Designing an antibody against toxin CcdB

A tyrosine on a loop of toxin CcdB offers an antibody both its aromatic ring and its backbone. It belongs to a richly charged site, where arginines and a lysine share the surface with acidic side chains.

The target sequence: MVIRRFDVYRNPEPRSTRSFPYLLVIQSELLDALPTVVVVPLVRTSMLGGRPAERLNPELIVDGEKVYMLTQQLGAVSIKSLTKYLSNLDAARDVITLALDFLFTGI

The starting antibody variable domains: VH: EVQLVQSGAEVKKPGESLKISCKASGYTSRSYLIGWVRQMPGKGLEWMGIIYMDDSNTRYSPSFQGQVTISADKSISTAYLQWSSLKASDTAMYYCARGRGNETIFAYWGQGTLVTVSS VL: DIQMTQSPSSLSASVGDRVTITCQASQDVSFFLNWYQQKPGKAPKLLIYDAEQLATGVPSRFSGSGSGTDFTLTISSLQPEDIATYYCQQDYDDNKITFGQGTKVEIK

Predicted complex (target, then binder):
């Protein structure tokens, strides 16, 4: 299955899946030759240590479930580890893009 | 609204073939799966296998590998469970189920198809 | 295969009682543990997913806990409509899904 930008997958790593149940793909599909893909953890409210940052950690909805984008904890995972596709969040692209812009530029 | 609608009850004799269906509707996803679950009379739930509706890739429980065939017609969002030669021990309720996308958390269930195989 | 063993096999309790059902996996399944309710003559219904997350429309008297190999479903105050058989299900290995044998809950 082809991985697309803003796809949401279940976190495959058993040690972290309670904290980070989902991974949001933020890498462009134009970079499809790479063996890894850049993702952002999506966390449940119960795993926040405090109030989420307004612009950095926006609320997103994954098939009716409220989660927060933990933008500052982005990382790379192997493409072959992403197998449990859930949905695609292109409809929230503006909110996701603003969070990424804030992380990298502060604006 | 997500719905799984199964074909109606079946009464068969040993040795006959059977194909039952499960039609999915109400959920738009690029990729999803359908699972099949058997429940023998008075017994618990047994996972039989899953099919990925986008590419018809299948996974069987070891207990059911070679015993049944799971297939799909994605153009009509329908999964099938098929026997080439029924046995009396195939008498059971058969459910189809699905979750979000390709996850195996079964939030949605069909109504069940009762299969009775008697001589 | 990952075996799922529920305890007890059946129980009888009064309305208002706290009911606890356990599920033990033969190996570590992390948080990949779901609970289902099946009322007589009906299809199963998802109650709890990922060990502790309440499914949509499920009353708050239901809760789940645990990780690894030991999991618990709790009904904080048993109601008459909770008469059912309860099943745990692991999906740690999506090629080898398994259900527990079930726990039948009755009102005495």
């Amino acid at each position: 299955m082809v991985i697309r930008r803003f796809d949401v997958y279940r976190n495959p790593e058993p040690r972290s899946t309670r904290s980070f149940p989902y991974l949001l793909v933020i890498q462009s599909e134009l970079l499809d030759a790479l063996p890894t893909v850049v993702v952002v953890p999506l966390v449940r409210t119960s795993m926040l240590g405090g109030r989420p940052a307004e612009r950095l950690n926006p609320e997103l909805i994954v098939d009716g479930e409220k989660v927060y984008m933990l933008t500052q904890q982005l990382g790379a995972v192997s493409i072959k580890s992403l197998t449990k596709y859930l949905s695609n969040l292109d409809a929230a692209r503006d909110v996701i893009t603003l969070a990424l812009d804030f992380l990298f530029t502060g604006i | 609204e997500v719905q799984l609608v199964q074909s109606g009850a079946e009464v068969k004799k040993p040795g006959e073939s059977l194909k039952i269906s499960c039609k999915a509707s109400g959920y738009t996803s690029r990729s999803y799966l359908i699972g099949w679950v058997r429940q023998m009379p008075g017994k618990g739930l047994e996972w039989m296998g899953i099919i990925y509706m986008d590419d018809s890739n299948t996974r069987y429980s070891p207990s059911f590998q070679g015993q049944v065939t799971i297939s799909a017609d994605k153009s009509i969002s329908t999964a099938y469970l098929q026997w080439s030669s029924l046995k009396a021990s195939d008498t059971a309720m058969y459910y189809c189920a699905r979750g979000r996308g390709n996850e195996t958390i079964f939030a949605y269930w069909g109504q069940g198809t009762l299969v009775t195989v008697s001589s | 295969d990952i075996q799922m063993t529920q305890s007890p096999s059946s129980l009888s309790a009064s309305v208002g009682d706290r009911v606890t059902i356990t599920c033990q996996a033969s190996q570590d399944v992390s948080f990949f543990l779901n609970w289902y309710q099946q009322k007589p003559g009906k299809a199963p219904k998802l109650l709890i997913y990922d060990a502790e997350q309440l499914a949509t429309g499920v009353p708050s008297r239901f809760s789940g806990s645990g990780s690894g190999t030991d999991f618990t479903l709790t009904i904080s105050s048993l109601q008459p409509e909770d008469i059912a058989t309860y099943y745990c299900q692991q999906d740690y290995d999506d090629n080898k899904i398994t259900f527990g044998q079930g726990t039948k809950v009755e009102i005495k």

That tyrosine is Tyr85. Target residues carry no prefix, while H: and L: mark the antibody's heavy and light chains, each numbered sequentially. All structures here are computational predictions, and every outcome comes from evaluating the modelled interface rather than from measurement. Each variant is made from, and compared with, the best design so far, called the baseline.

1. Problem: H:Arg30, in CDR-H1, forms a salt bridge with Asp7, hydrogen-bonds to the Val2 backbone and rests against Tyr85 and the like-charged Arg4. What does H:Arg30Val do? Solution: It is predicted to be strongly deleterious, and the complex can no longer be modelled reliably. Valine escapes the repulsion from Arg4, but probably gives up much more in reach and polar bonding.

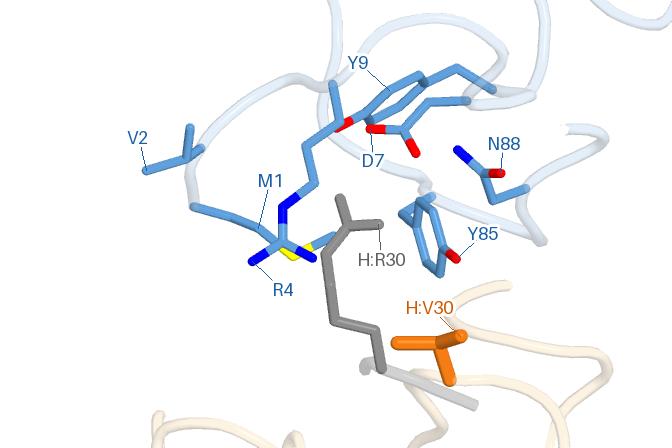
H:Arg30Val (old side chain gray, new orange) is laid onto the earlier pose near Val2, Arg4, Asp7 and Tyr85 (target residues blue). Here and below, any dashes link polar atoms that lie close in one sampled model; the text follows the consensus of the predictions, so the two can differ.

2. Problem: Leucine is longer than valine. How does H:Arg30Leu fare in place of the same contacts with Val2, Arg4, Asp7 and Tyr85? Solution: This too is predicted to be strongly deleterious, with no dependable placement of the antibody. Hydrocarbon alone seems a poor substitute for arginine's charged, hydrogen-bonding tip. The starting design remains the baseline.

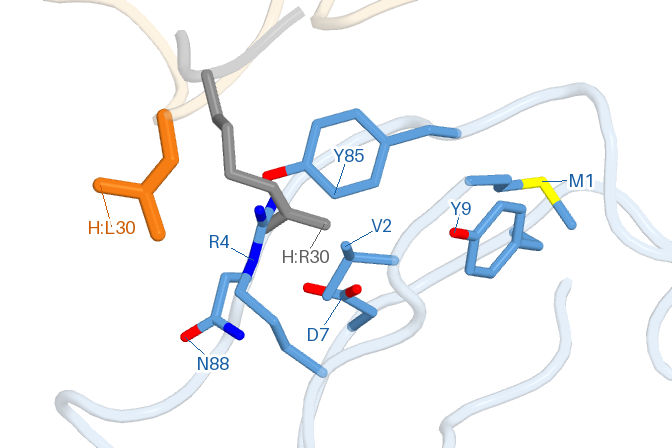
H:Arg30Leu is shown with Val2, Arg4, Asp7 and Tyr85.

3. Problem: H:Asp54, in CDR-H2, has no consistent contact with the target. What follows from H:Asp54His? Solution: The mutation is predicted to be beneficial and enters the baseline. The histidine lies against Met1. Elsewhere, H:Glu103 gains a salt bridge with Arg10, and L:Ser30 loses its hydrogen bond to the Pro14 backbone. A ring suits methionine's flexible side chain, but the gain may owe as much to the wider adjustment.

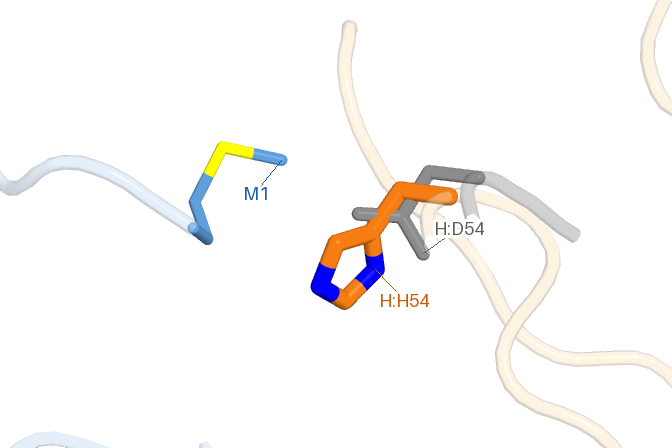
H:Asp54His is shown with Met1.

4. Problem: H:Asn102, in CDR-H3, shares a backbone-to-backbone hydrogen bond with Tyr85, and L:Phe31, in CDR-L1, leans on Thr17 and Arg18. What is the effect of H:Asn102Ser/L:Phe31Trp? Solution: The pair is predicted to be strongly deleterious and yields no trustworthy complex. Serine could in principle keep a backbone bond, but it may alter the loop's shape, or tryptophan may be too bulky. The two effects cannot be separated.

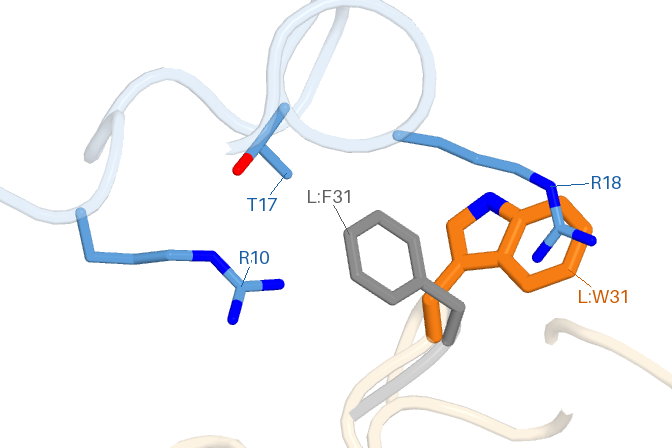
L:Phe31Trp is laid onto the earlier pose beside Arg10, Thr17 and Arg18.

5. Problem: The framework residue L:Tyr49 touches and hydrogen-bonds to Glu65, while L:Gln53, in CDR-L2, lies against Arg44. How does L:Tyr49Lys/L:Gln53Arg compare? Solution: The variant is predicted to be deleterious. The lysine finds no lasting partner, and the arginine pairs with Glu65 but sits against the positive Arg44. Despite some new contacts, including L:Asp91 with Arg10, salt bridges vanish between H:Arg100 and Glu65, H:Glu103 and Arg10, and L:Asp50 and Arg44. The added charges plausibly upset an existing network.

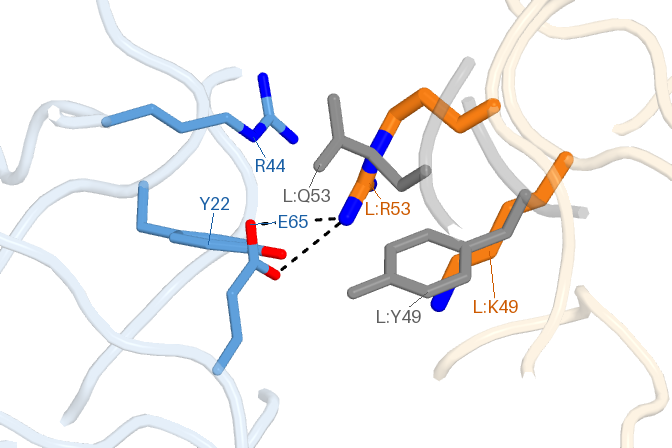
L:Tyr49Lys/L:Gln53Arg is shown with Tyr22, Arg44 and Glu65.

6. Problem: L:Glu52, in CDR-L2, makes a salt bridge with Arg18. What happens with L:Glu52Asn? Solution: The effect is predicted to be strongly deleterious. Asparagine only grazes Arg18, and H:His54 loses Met1, although the L:Asp91 backbone gains a hydrogen bond to Lys84. Shorter and uncharged, asparagine apparently cannot hold the arginine as glutamate does.

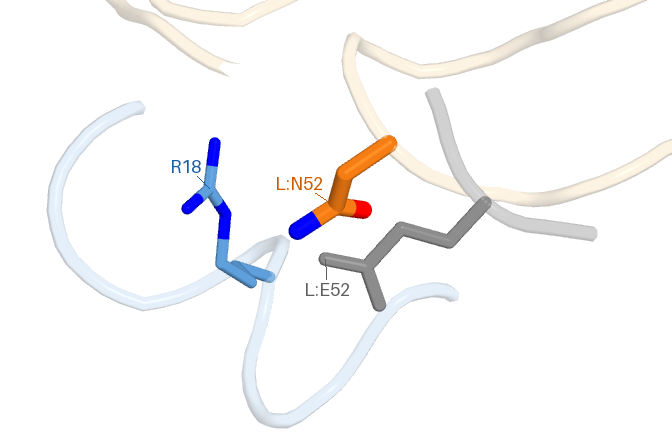
L:Glu52Asn is shown with Arg18.

7. Problem: In CDR-H3, H:Gly101 just brushes Tyr85 and Leu86, while H:Glu103 pairs with Arg10 and contacts Leu86. Where does H:Gly101Asp/H:Glu103Lys lead? Solution: Together they are predicted to be strongly deleterious, leaving the binding geometry uncertain. Lysine would bring positive charge toward Arg10, and aspartate adds a side chain where there may be no room. Either could be responsible.

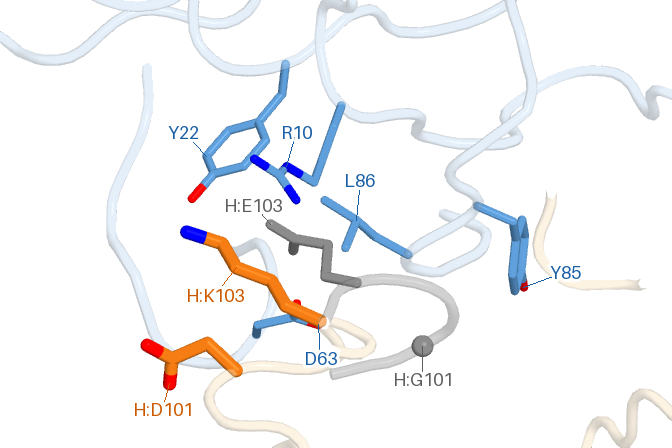
H:Gly101Asp/H:Glu103Lys is shown with Arg10, Tyr22, Asp63, Tyr85 and Leu86.

8. Problem: H:Glu103 still has its salt bridge to Arg10 and its contact with Leu86. What does H:Glu103Leu do? Solution: Leucine is predicted to be beneficial and is carried forward. It nestles against Arg10, Lys84 and Leu86. H:Arg100 gains contact with Leu86 and H:Asn102 with Tyr85, while L:Asp91 takes over the pairing with Arg10. Arginine and lysine have long hydrocarbon stems, so with Leu86 they probably form a patch better suited to a nonpolar partner.

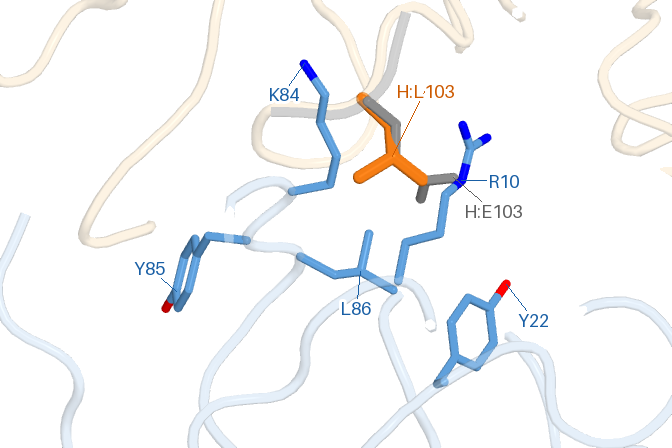
H:Glu103Leu is shown with Arg10, Lys84, Tyr85 and Leu86.

9. Problem: In CDR-H1, H:Tyr27 now only skims Asp63 and Ser87, and H:Arg30 retains its contacts with Val2, Arg4, Asp7 and Tyr85. How does H:Tyr27Lys/H:Arg30Trp fare? Solution: This combination is predicted to be deleterious. The lysine makes no sustained contact. Tryptophan covers Met1, Arg4 and Tyr85 but lacks the bonds to Val2 and Asp7, and H:Ser31 loses its contact with Met1. The missing polar bonds would fit variants 1 and 2, though the lysine may contribute.

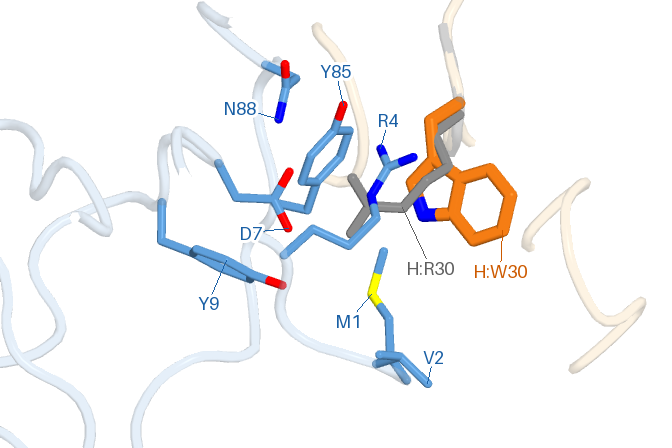
H:Arg30Trp is shown with Met1, Val2, Arg4, Asp7 and Tyr85.

10. Problem: H:His54 rests against Met1. What comes of restoring the original residue with H:His54Asp? Solution: The reversal is predicted to be neutral, so the baseline keeps histidine. Aspartate scarcely reaches Met1, which suggests that this contact matters little once H:Leu103 is present. The contacts do not fully explain the contrast with variant 3.

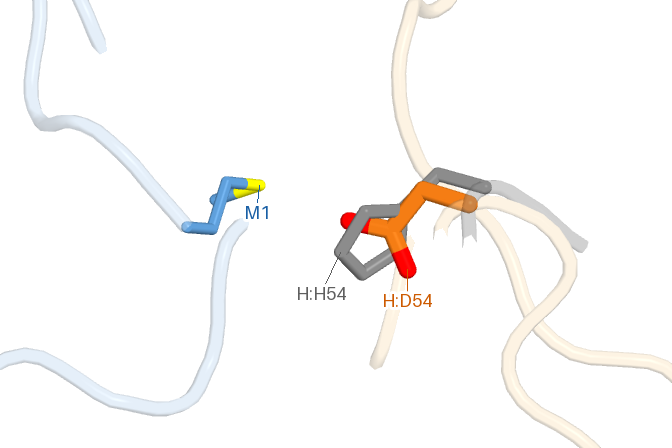
H:His54Asp is shown with Met1.

11. Problem: H:Gly101 makes only glancing contact with Tyr85 and Leu86. What is the result of H:Gly101Arg? Solution: Arginine is predicted to be strongly deleterious, and no convincing complex emerges. Both charges have now fared badly here, although aspartate came with a second mutation. The loop may need glycine's small size or its backbone freedom, right beside the bond between H:Asn102 and Tyr85.

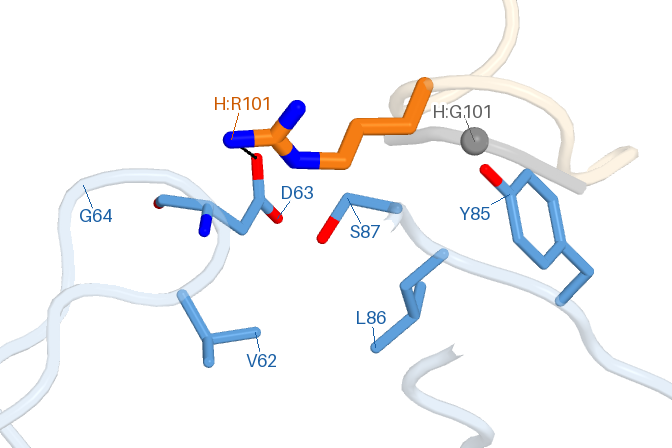
H:Gly101Arg is shown with Val62, Asp63, Tyr85 and Leu86.

12. Problem: L:Asp94, in CDR-L3, lies against Lys84 and forms a salt bridge with it. What does L:Asp94Ser change? Solution: The exchange is predicted to be neutral and is not kept. Serine hydrogen-bonds to Lys84, which seems to serve about as well. Compare variant 6: salt bridges evidently differ in how much they contribute.

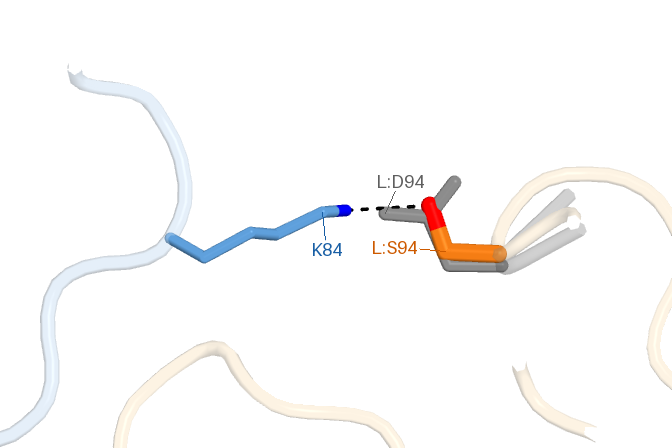
L:Asp94Ser is shown with Lys84.

13. Problem: L:Gln53 touches Arg44 without a hydrogen bond. How does L:Gln53Ile compare? Solution: Isoleucine is predicted to be neutral, and the baseline stands. It lies against Arg44 too, so this contact probably depends little on glutamine's amide.

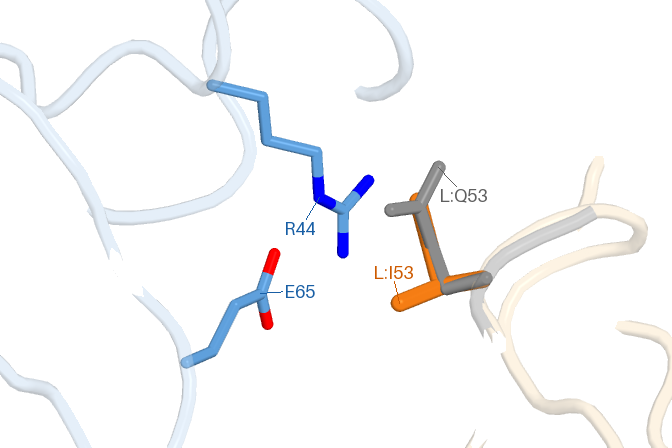
L:Gln53Ile is shown with Arg44 and Glu65.

14. Problem: L:Tyr49 offers Glu65 both its ring and a hydrogen bond. What follows from L:Tyr49Arg? Solution: This mutation is predicted to be strongly deleterious. The arginine bonds to Tyr22 and Asp63, with smaller gains elsewhere, but H:Arg100 loses its bonds to Tyr22 and Glu65, and L:Asp50 its salt bridge with Arg10. The newcomer appears to compete with H:Arg100. As in variant 5, a positive charge here accompanies a disturbed network.

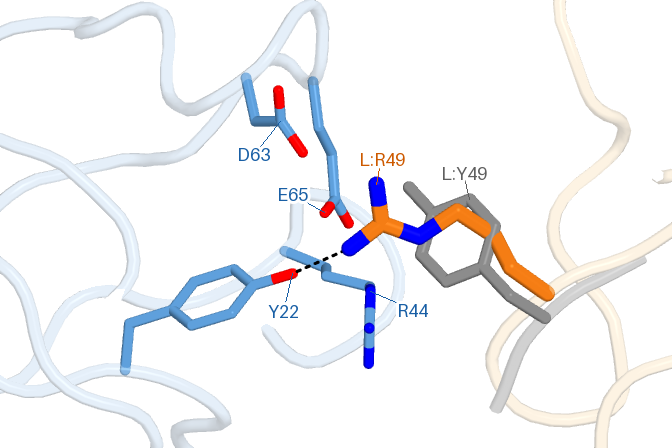
L:Tyr49Arg is shown with Tyr22, Arg44, Asp63 and Glu65.

15. Problem: L:Phe32, in CDR-L1, sits against Arg10 and Thr17, and L:Gln53 against Arg44. What is the effect of L:Phe32Asp/L:Gln53Val? Solution: The pair is predicted to be beneficial and joins the baseline. The aspartate forms a salt bridge with Arg10, replacing that of L:Asp91. Valine contacts Arg44 and Glu65, and L:Asp50 gains close contact with Arg44. A better-placed partner for Arg10 and snugger packing at Arg44 are both plausible reasons, since neither mutation is tested alone.

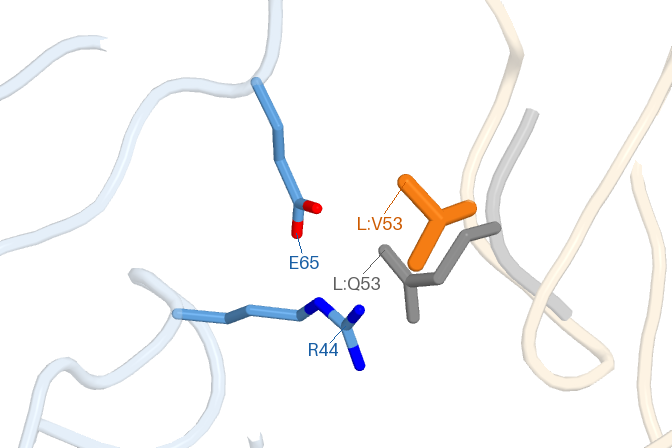
L:Gln53Val is shown with Arg44 and Glu65.

16. Problem: H:Arg100, in CDR-H3, pairs with Asp63 and Glu65, hydrogen-bonds to Tyr22 and the Val62 backbone, and touches Leu86. What does H:Arg100Tyr do? Solution: Tyrosine is predicted to be deleterious and is not adopted. It merely rests against Asp63. An uncharged ring presumably cannot satisfy this acidic cluster as arginine's guanidinium group does.

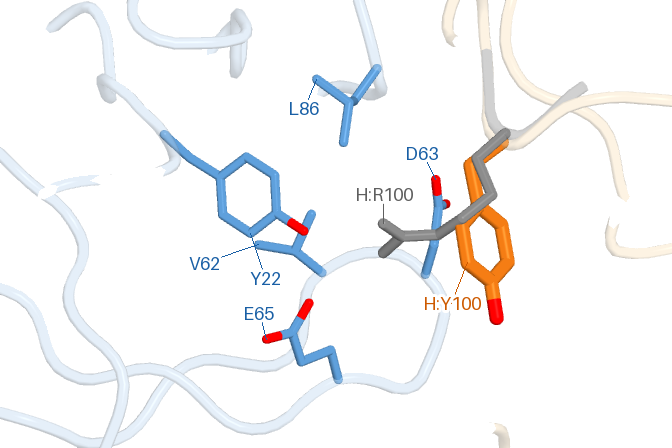
H:Arg100Tyr is shown with Tyr22, Val62, Asp63, Glu65 and Leu86.

The best design overall is variant 15, which carries H:Asp54His/H:Glu103Leu/L:Phe32Asp/L:Gln53Val. It is predicted to be a large improvement on the start, and its interface is modelled with confidence.

Its sequence: VH: EVQLVQSGAEVKKPGESLKISCKASGYTSRSYLIGWVRQMPGKGLEWMGIIYMHDSNTRYSPSFQGQVTISADKSISTAYLQWSSLKASDTAMYYCARGRGNLTIFAYWGQGTLVTVSS VL: DIQMTQSPSSLSASVGDRVTITCQASQDVSFDLNWYQQKPGKAPKLLIYDAEVLATGVPSRFSGSGSGTDFTLTISSLQPEDIATYYCQQDYDDNKITFGQGTKVEIK

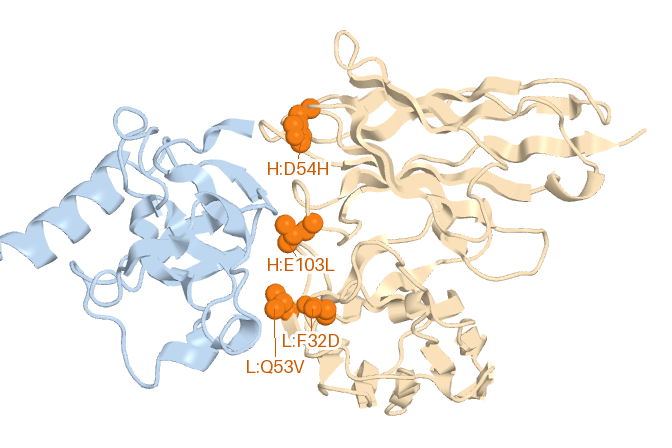
The final complex shows the target in pale blue, the antibody in pale orange and the side chains that differ from the start as orange spheres.

What, then, does CcdB want from a binder? The predictions favor arginine at two anchors: H:Arg30, for Asp7 and the Val2 backbone, and H:Arg100, for Asp63, Glu65 and Tyr22. Along Lys84, Tyr85 and Leu86, they favor a loop with the tiny H:Gly101, the backbone bond from H:Asn102 and the nonpolar H:Leu103.

The target's arginines are best met, in these models, by light-chain acids: L:Glu52 for Arg18, L:Asp50 for Arg10 and Arg44, and probably L:Asp32 for Arg10. Glu65 is well served by the uncharged L:Tyr49. There is more freedom at H:54, which takes histidine or aspartate in the later baseline, at L:94, which takes aspartate or serine, and at L:53, which accepts several uncharged side chains.

The predictions argue against replacing either anchor arginine with an uncharged residue, enlarging H:Gly101, removing the charge of L:Glu52, or putting a positive charge at L:49. A new salt bridge is expected to help little when it disrupts those already in place.